The target is a DUF5082 domain-containing protein from Jeotgalibacillus, or possibly one domain of it.

Target sequence: MSLSGELSSLTAGLSSQSANVAQDIERLKTAKQRILTEQEMGLQESRSILEPELGASWRGTRGEAFEEDRSTANEKLKTIFLYEFEGYINLIDSKITALEIRKGFLSGLSSIADEAGDLISRGEDALDAAQDKLSDLRKGISSWL

Starting minibinder sequence: DSDDDLDALLGRIFEEAANRALAALREFDAKFEAREEEGGPDDEEAEEEYLRFYRAFVARLIRRIEALRNQ

Modelled complex:
């Protein structure tokens, strides 16, 4: 098997994995934006629970109970949108961070592949160096998988 | 790092987010319905206005949160 043939195969694999990681990062960023949008709008709309002023016909024990119910609903929705949604955002950010690290590693392997390709193109005088770079590339790919 | 793992993560996040918000909204709606059974304020026009407002509010939020889950 030629060094050029092996390098071409490894490079195709790296390109495919790099594209997959980039796509996953964009999917996560889109999901994060959807959660952020609902967090903001949910907090805004949950305040409208308190906006209608109860009139004289709502005074007394029943009016006080209703005021308590809508105050409780407002506080529950606020907790969900303000604090629980932040937890979901943090989970997404953690995954994005992990994938950005993986993307950097794949970029490093792609640089090694480029160096191996340059050495192969120089011919027999650079063949030992090309094989060394190809060995580094195989080890890097293996450790990633 | 398959698409299945990411789909599972995002599906869980959207499902949990929607279910938490929907549970709170449905709990409030149920309390409002219970007060209809106990009788409302003396002024039926004022009660109908509040029913219309809170039902519209709850319905609007439920639609938005269900859209979040369904993508």

All structures and effects on binding described here come from computational prediction, not from laboratory measurement.

## Design 1

With D to Q at position 1 and I to L at position 65, the binder's predicted hold on the target is stronger. Position 1 makes no stable contact either way. In the binder's second helix, L65 keeps isoleucine's contact with target F81 and also reaches target E38. A better-fitting branch is a plausible cause, though neither edit is tested alone. This design becomes the baseline.

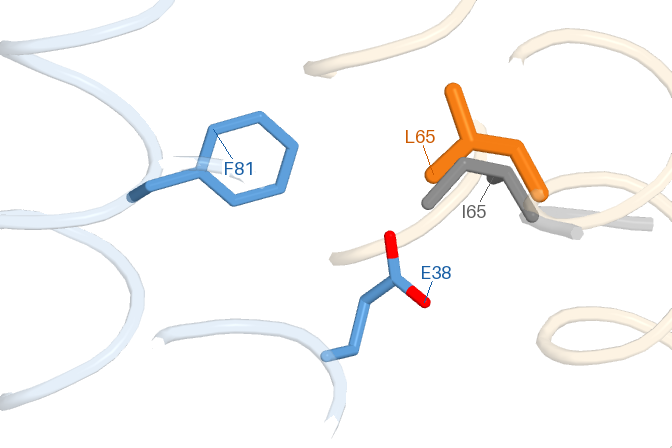
I to L at position 65, with the old side chain in gray, the new in orange, and target E38 and F81 in blue. Dashes in these pictures mark polar contacts in a single prediction; only those that persist from model to model count as bonds in the text.

## Design 2

Following R to P at position 20, K to A at position 31 and Y to N at position 50, predicted affinity is higher. Binder P20 still touches target I80 but gives up a salt bridge to target E84, while binder A31 stays against target D69. Binder N50 exchanges packing on target W58 for a hydrogen bond to the target's E53 backbone. That bond may help, but credit cannot be divided. All three edits join the baseline.

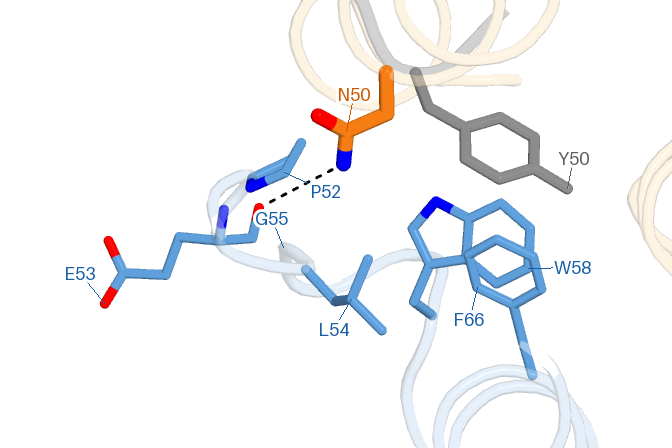
Y to N at position 50, beside target E53 and W58.

## Design 3

This design carries R to A at position 35 and E to L at position 36, and its predicted binding is on par with the baseline's. Alanine loses the arginine's salt bridge to target D69 and hydrogen bond to target R62, while leucine gains contact with target W58. The changes may offset each other. Neither is kept.

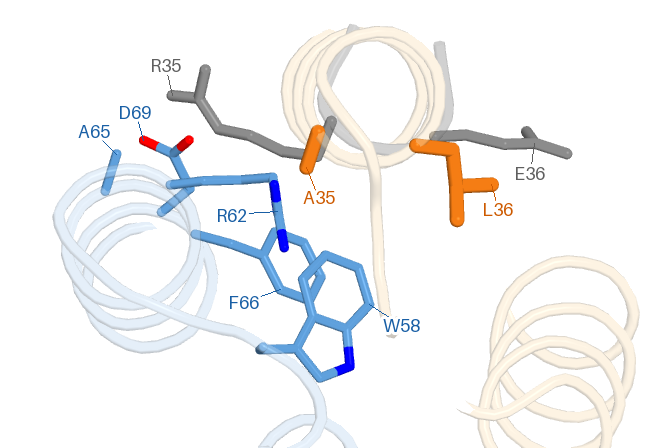
R to A at position 35 and E to L at position 36, near target W58, R62 and D69.

## Design 4

The variant with L to I at position 6, P to R at position 20 and F to V at position 32 is modelled as equivalent to the baseline, which stands. Isoleucine retains target D24 and L28 but loses R27, and valine still meets target F66. Arginine restores the bridge to target E84 without net benefit.

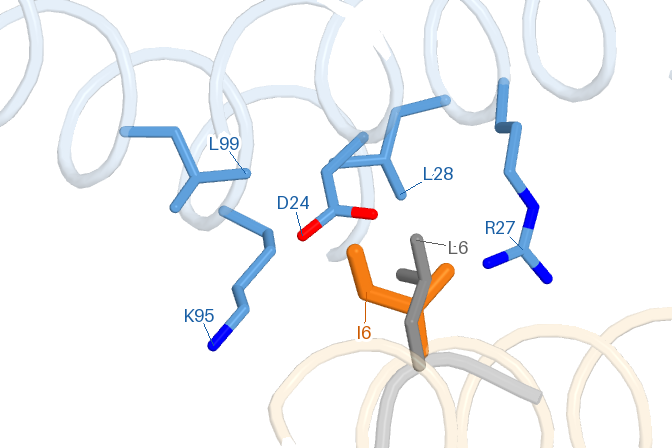
L to I at position 6, beside target D24, R27 and L28.

## Design 5

Consider E to A at position 47, N to M at position 50 and Y to F at position 54. Predicted affinity is lowered, and the edits are dropped. All three replace polar interactions with nonpolar contact. Alanine loses bonds to target S57 and R62, and methionine loses the bond to target E53. Phenylalanine preserves the ring's packing but has no hydroxyl for the target's I49 backbone and R70. Extra packing apparently cannot repay these losses.

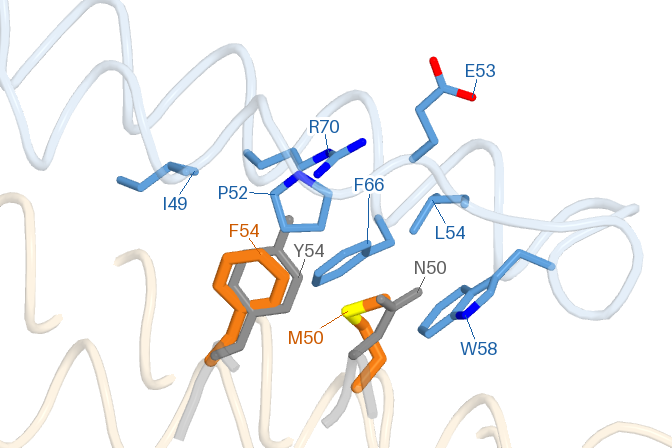
Y to F at position 54 and N to M at position 50, near target I49, E53 and R70.

## Design 6

With L to R at position 6 and Y to V at position 54, the computed hold on the target is far weaker, so both are discarded. Arginine pairs with target D24 but leaves L28 and approaches the like-charged R27. Valine retains only target P52, losing the tyrosine's hydrogen bonds and its packing on target I49 and F66. Either edit could be costly.

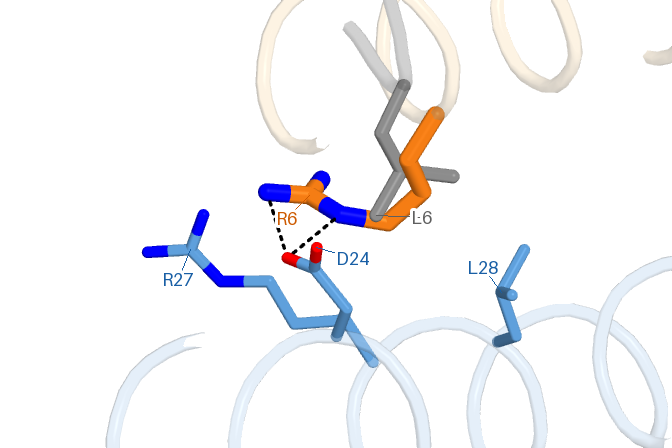
L to R at position 6, beside target D24, R27 and L28.

## Design 7

After I to V at position 13, P to R at position 20 and F to L at position 57, predicted affinity is unchanged, as is the baseline. Valine keeps target Y88 and trades L91 and I92 for I35. Leucine keeps target I49 and trades E45 for S48. Smaller hydrophobic residues seem to find substitute contacts, and arginine's renewed bridge to target E84 again brings no overall gain.

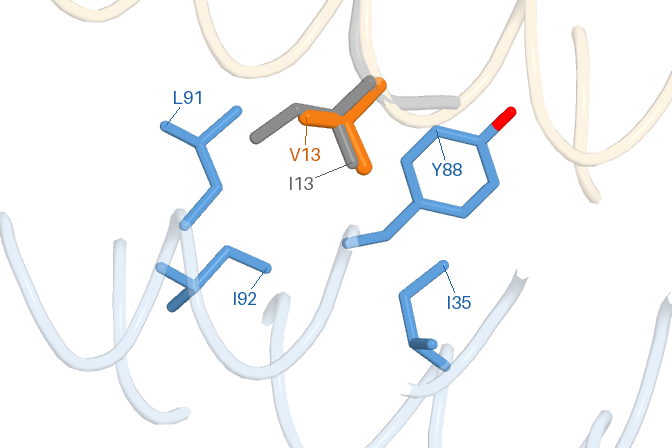
I to V at position 13, among target I35, Y88, L91 and I92.

## Design 8

Here the edits are E to A at position 16, E to D at position 47 and N to D at position 70, and predicted binding matches the baseline, which is retained. Alanine still contacts target Y88, and binder position 70 remains unengaged. The shorter acid at 47 keeps a hydrogen bond with target S57 but loses the bridge to R62, which appears dispensable.

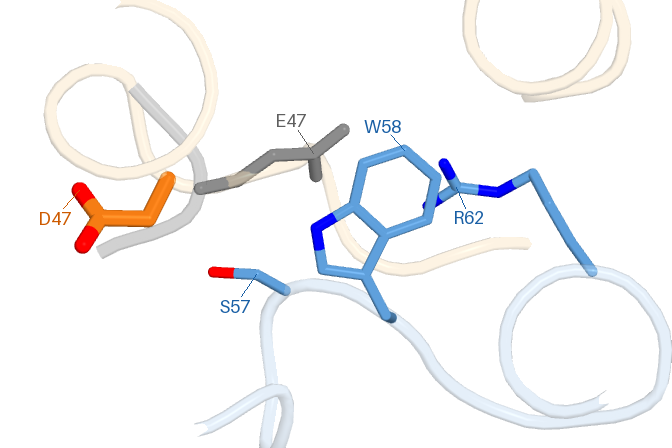
E to D at position 47, near target S57, W58 and R62.

## Design 9

The design with L to Y at position 9, E to Q at position 47 and N to Y at position 50 behaves in prediction like the baseline and is not adopted. Binder Y9 gains a hydrogen bond to the target's L91 backbone, while binder Q47 disengages. Binder Y50 swaps the bond to target E53 for packing on W58 and F66, suggesting that asparagine is not essential.

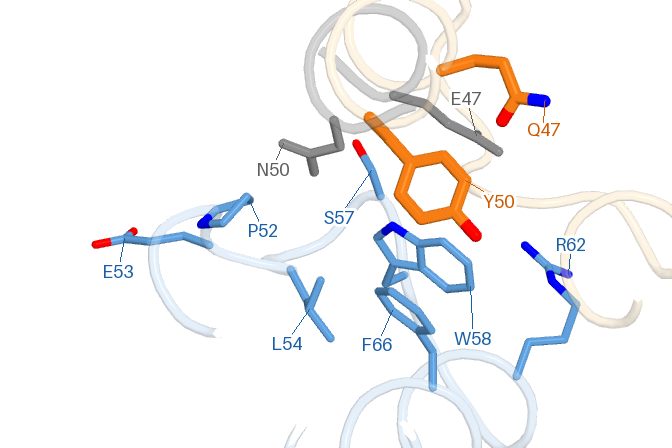
N to Y at position 50 and E to Q at position 47, near target E53, W58, R62 and F66.

## Design 10

Consider L to Q at position 10, F to A at position 53 and R to N at position 64. Expected affinity falls sharply, and the edits are rejected. The original side chains contact target A31, S48 and P52, and E38, M41 and E45, respectively. Weakening three separate sites may be too much, but the variant has no reliable placement from which to read new contacts.

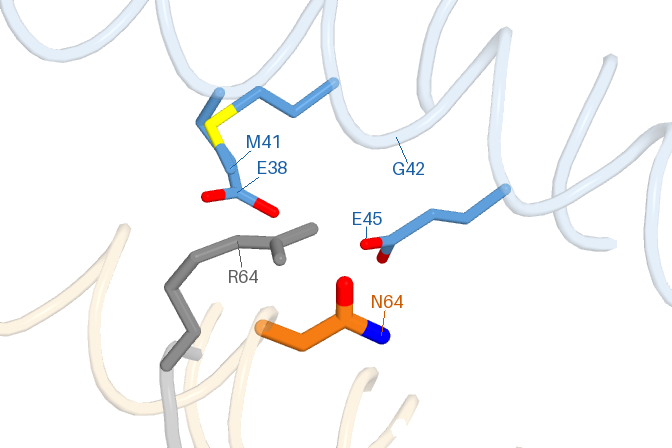
R to N at position 64, overlaid on the baseline's pose near target E38, M41 and E45.

## Design 11

With F to Y at position 28, E to Q at position 47 and L to V at position 61, the modelled hold is weaker, and the baseline stays. Tyrosine loses target F66, and valine only grazes target E45. Glutamine replaces the salt bridge to target R62 with a hydrogen bond. Since design 9 tolerates that edit, poorer packing at 28 or 61 is the likelier cause.

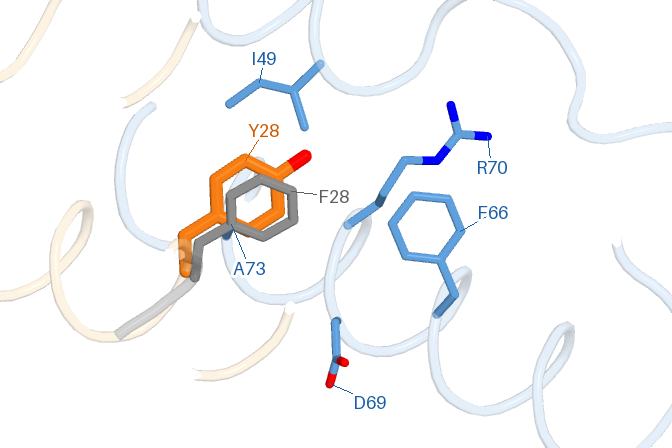
F to Y at position 28, among target I49, F66, D69, R70 and A73.

## Design 12

Following L to Y at position 6, A to M at position 17 and Y to I at position 54, predicted affinity is much lower, and none is kept. The new tyrosine leaves target R27 for K95 and L99, and methionine adds target I35. Isoleucine touches target P52 and R70 but forms no hydrogen bonds. As in design 6, positions 6 and 54 change together, so their effects cannot be separated.

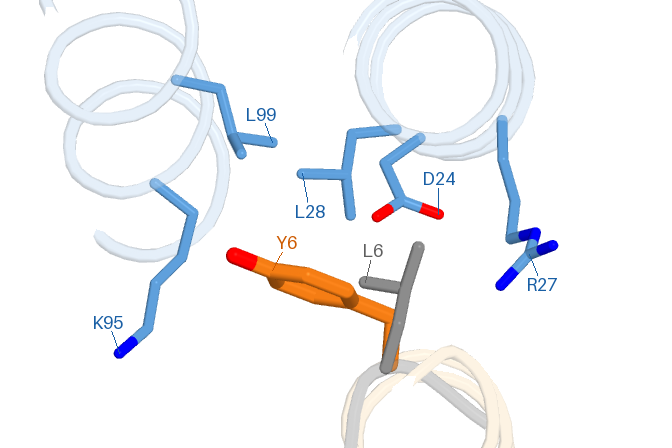
L to Y at position 6, near target D24, L28, K95 and L99.

## Design 13

This design combines R to K at position 35 with L to P at position 65, and its predicted binding is far weaker than the baseline's. Lysine reproduces the arginine's contacts, whereas proline loses target E38 and F81. Proline also lacks the amide hydrogen that supports a helix, making it the more probable cause. Both edits are dropped.

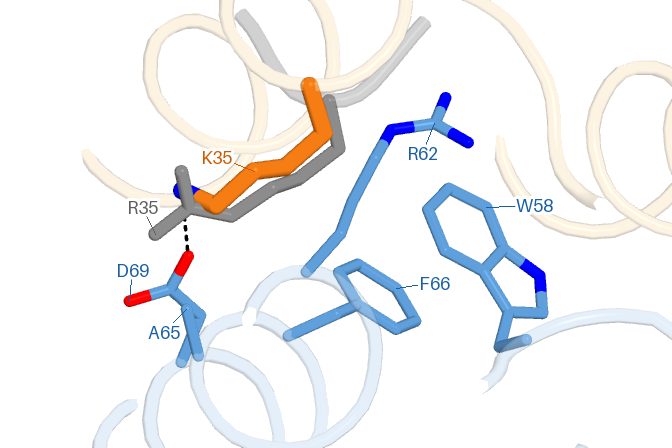
R to K at position 35, beside target W58, R62, F66 and D69.

## Design 14

The variant with F to L at position 14, G to N at position 39 and E to D at position 47 is computed to be an equivalent binder, leaving the baseline in place. Leucine retains target I35 but loses A31 and R34, and aspartate largely withdraws. Asparagine gains a hydrogen bond to target R62, which may compensate.

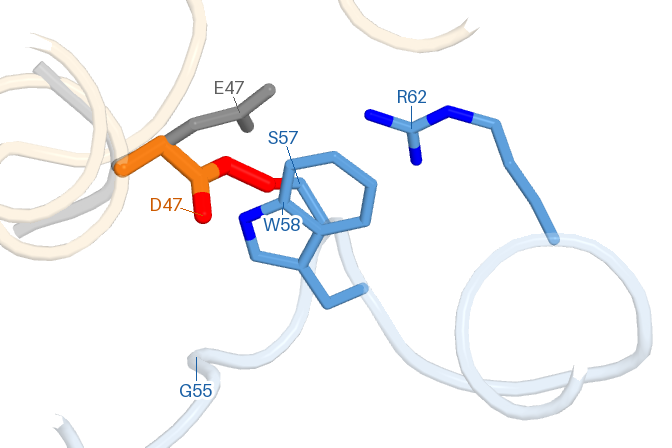
E to D at position 47, near target G55, S57, W58 and R62.

## Design 15

Consider A to F at position 17, R to W at position 64 and L to R at position 65. Predicted affinity is greatly lowered, and the edits are discarded. No dependable binding arrangement emerges, so explanations are tentative. Phenylalanine may crowd target F85 and Y88, tryptophan cannot form salt bridges with target E38 and E45, and arginine would put a charge beside target F81.

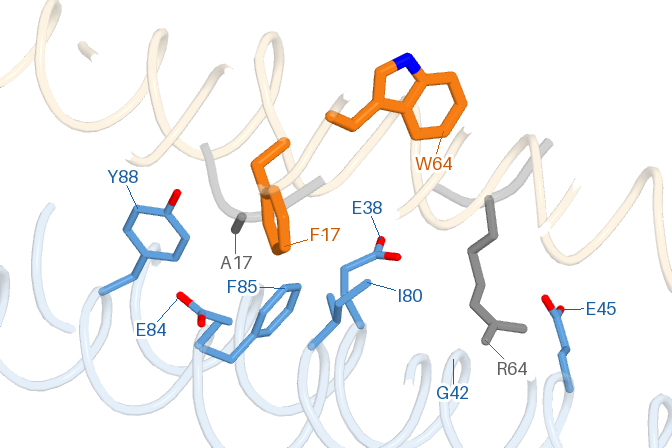
A to F at position 17 and R to W at position 64, with target E38, E45, F85 and Y88.

## Design 16

With A to N at position 21, E to L at position 38 and Q to L at position 71, the predicted hold is much weaker, so the baseline remains. Asparagine adds a hydrogen bond to target E84, binder L38 makes no lasting contact, and binder L71 adds target A31 and I35. Binder F14 meanwhile loses target A31 and R34, perhaps through displacement, but the contacts do not explain so large a decline.

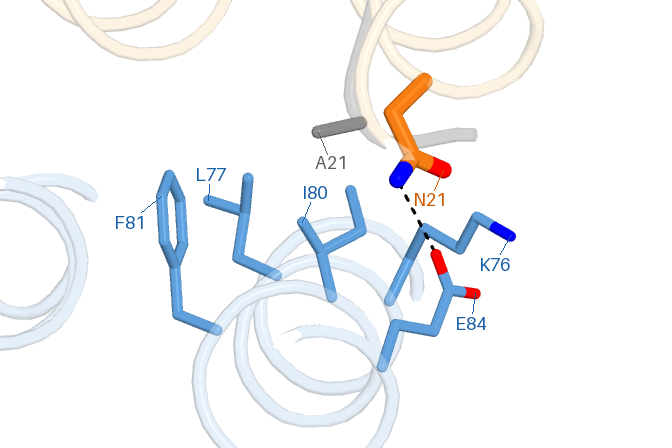
A to N at position 21, near target I80, F81 and E84.

## Design 17

After A to P at position 21, G to T at position 39 and F to L at position 57, predicted affinity is unchanged, and the edits are not retained. Proline keeps target I80 and adds F81, so this helical site seems to tolerate it. Threonine only skims target R62, and leucine again rests on target S48 and I49.

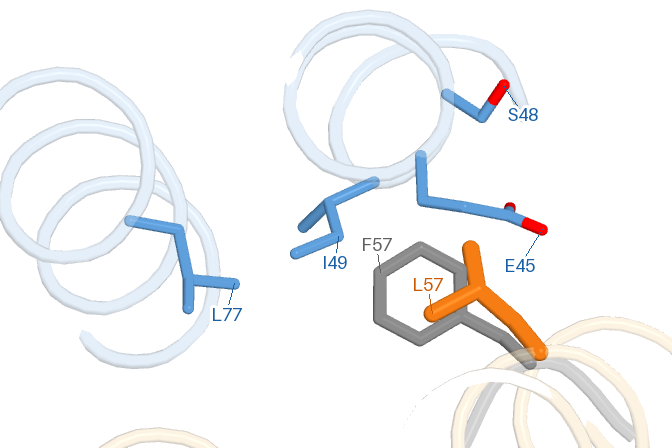
F to L at position 57, beside target E45, S48 and I49.

## Design 18

The edits here are L to N at position 61, R to Y at position 64 and Q to E at position 71, and modelled binding is level with the baseline, which stands. Tyrosine keeps target M41 but forfeits both of arginine's salt bridges. Asparagine's new hydrogen bond to target E45 and glutamate's bridge to target R34 may make up the difference.

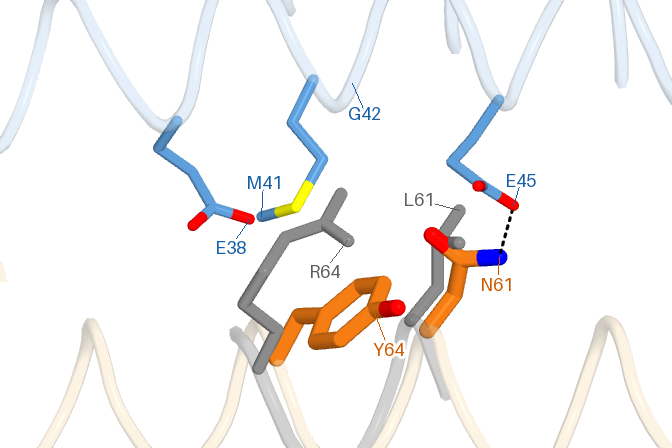
R to Y at position 64 and L to N at position 61, near target E38, M41 and E45.

## Design 19

The design with L to I at position 9 and Y to E at position 54 is predicted to be a severely compromised binder and is rejected. Position 9 loses only marginal contacts. Glutamate forms a salt bridge with target R70 but loses P52 and the I49 backbone bond, and places a charge against target I49 and F66. This points to tyrosine's removal as the main cost.

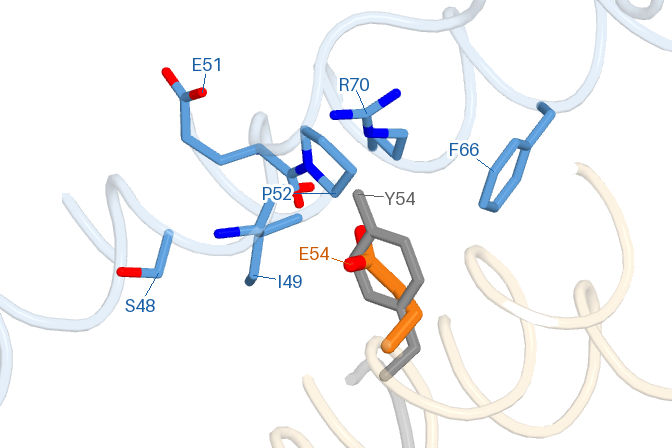
Y to E at position 54, among target I49, P52, F66 and R70.

## What the predictions favor

Design 2 is the best overall, with a confidently modelled interface and stronger predicted binding than the starting minibinder.

Final sequence: QSDDDLDALLGRIFEEAANPALAALREFDAAFEAREEEGGPDDEEAEEENLRFYRAFVARLIRRLEALRNQ

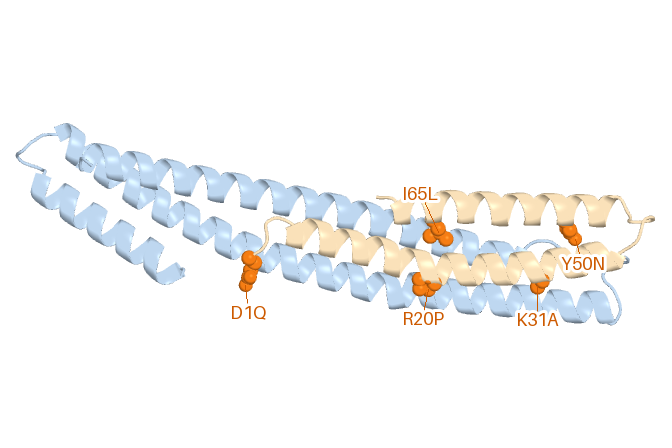
The final complex, with the target in pale blue, the binder in pale orange and side chains that differ from the start as orange spheres.

The predictions most consistently favor tyrosine at binder position 54, where the ring packs against target I49, P52 and F66 and the hydroxyl supplies hydrogen bonds. Every design replacing it fares worse, although each carries other edits. They also favor leucine at 65 against target F81 and, less decisively, phenylalanine at 28 against target F66. Binder positions 6, 10, 13, 14, 53 and 57 provide further hydrophobic contact, with smaller nonpolar residues tolerated at 13, 14 and 57. Compact side chains appear to suit 17 and 21.

The salt bridges from binder positions 20, 35, 47 and 64 seem more negotiable, since each can be absent in a design of comparable or better predicted affinity. The changes to avoid are replacing tyrosine 54, introducing proline or arginine at 65, and stripping several packing sites at once.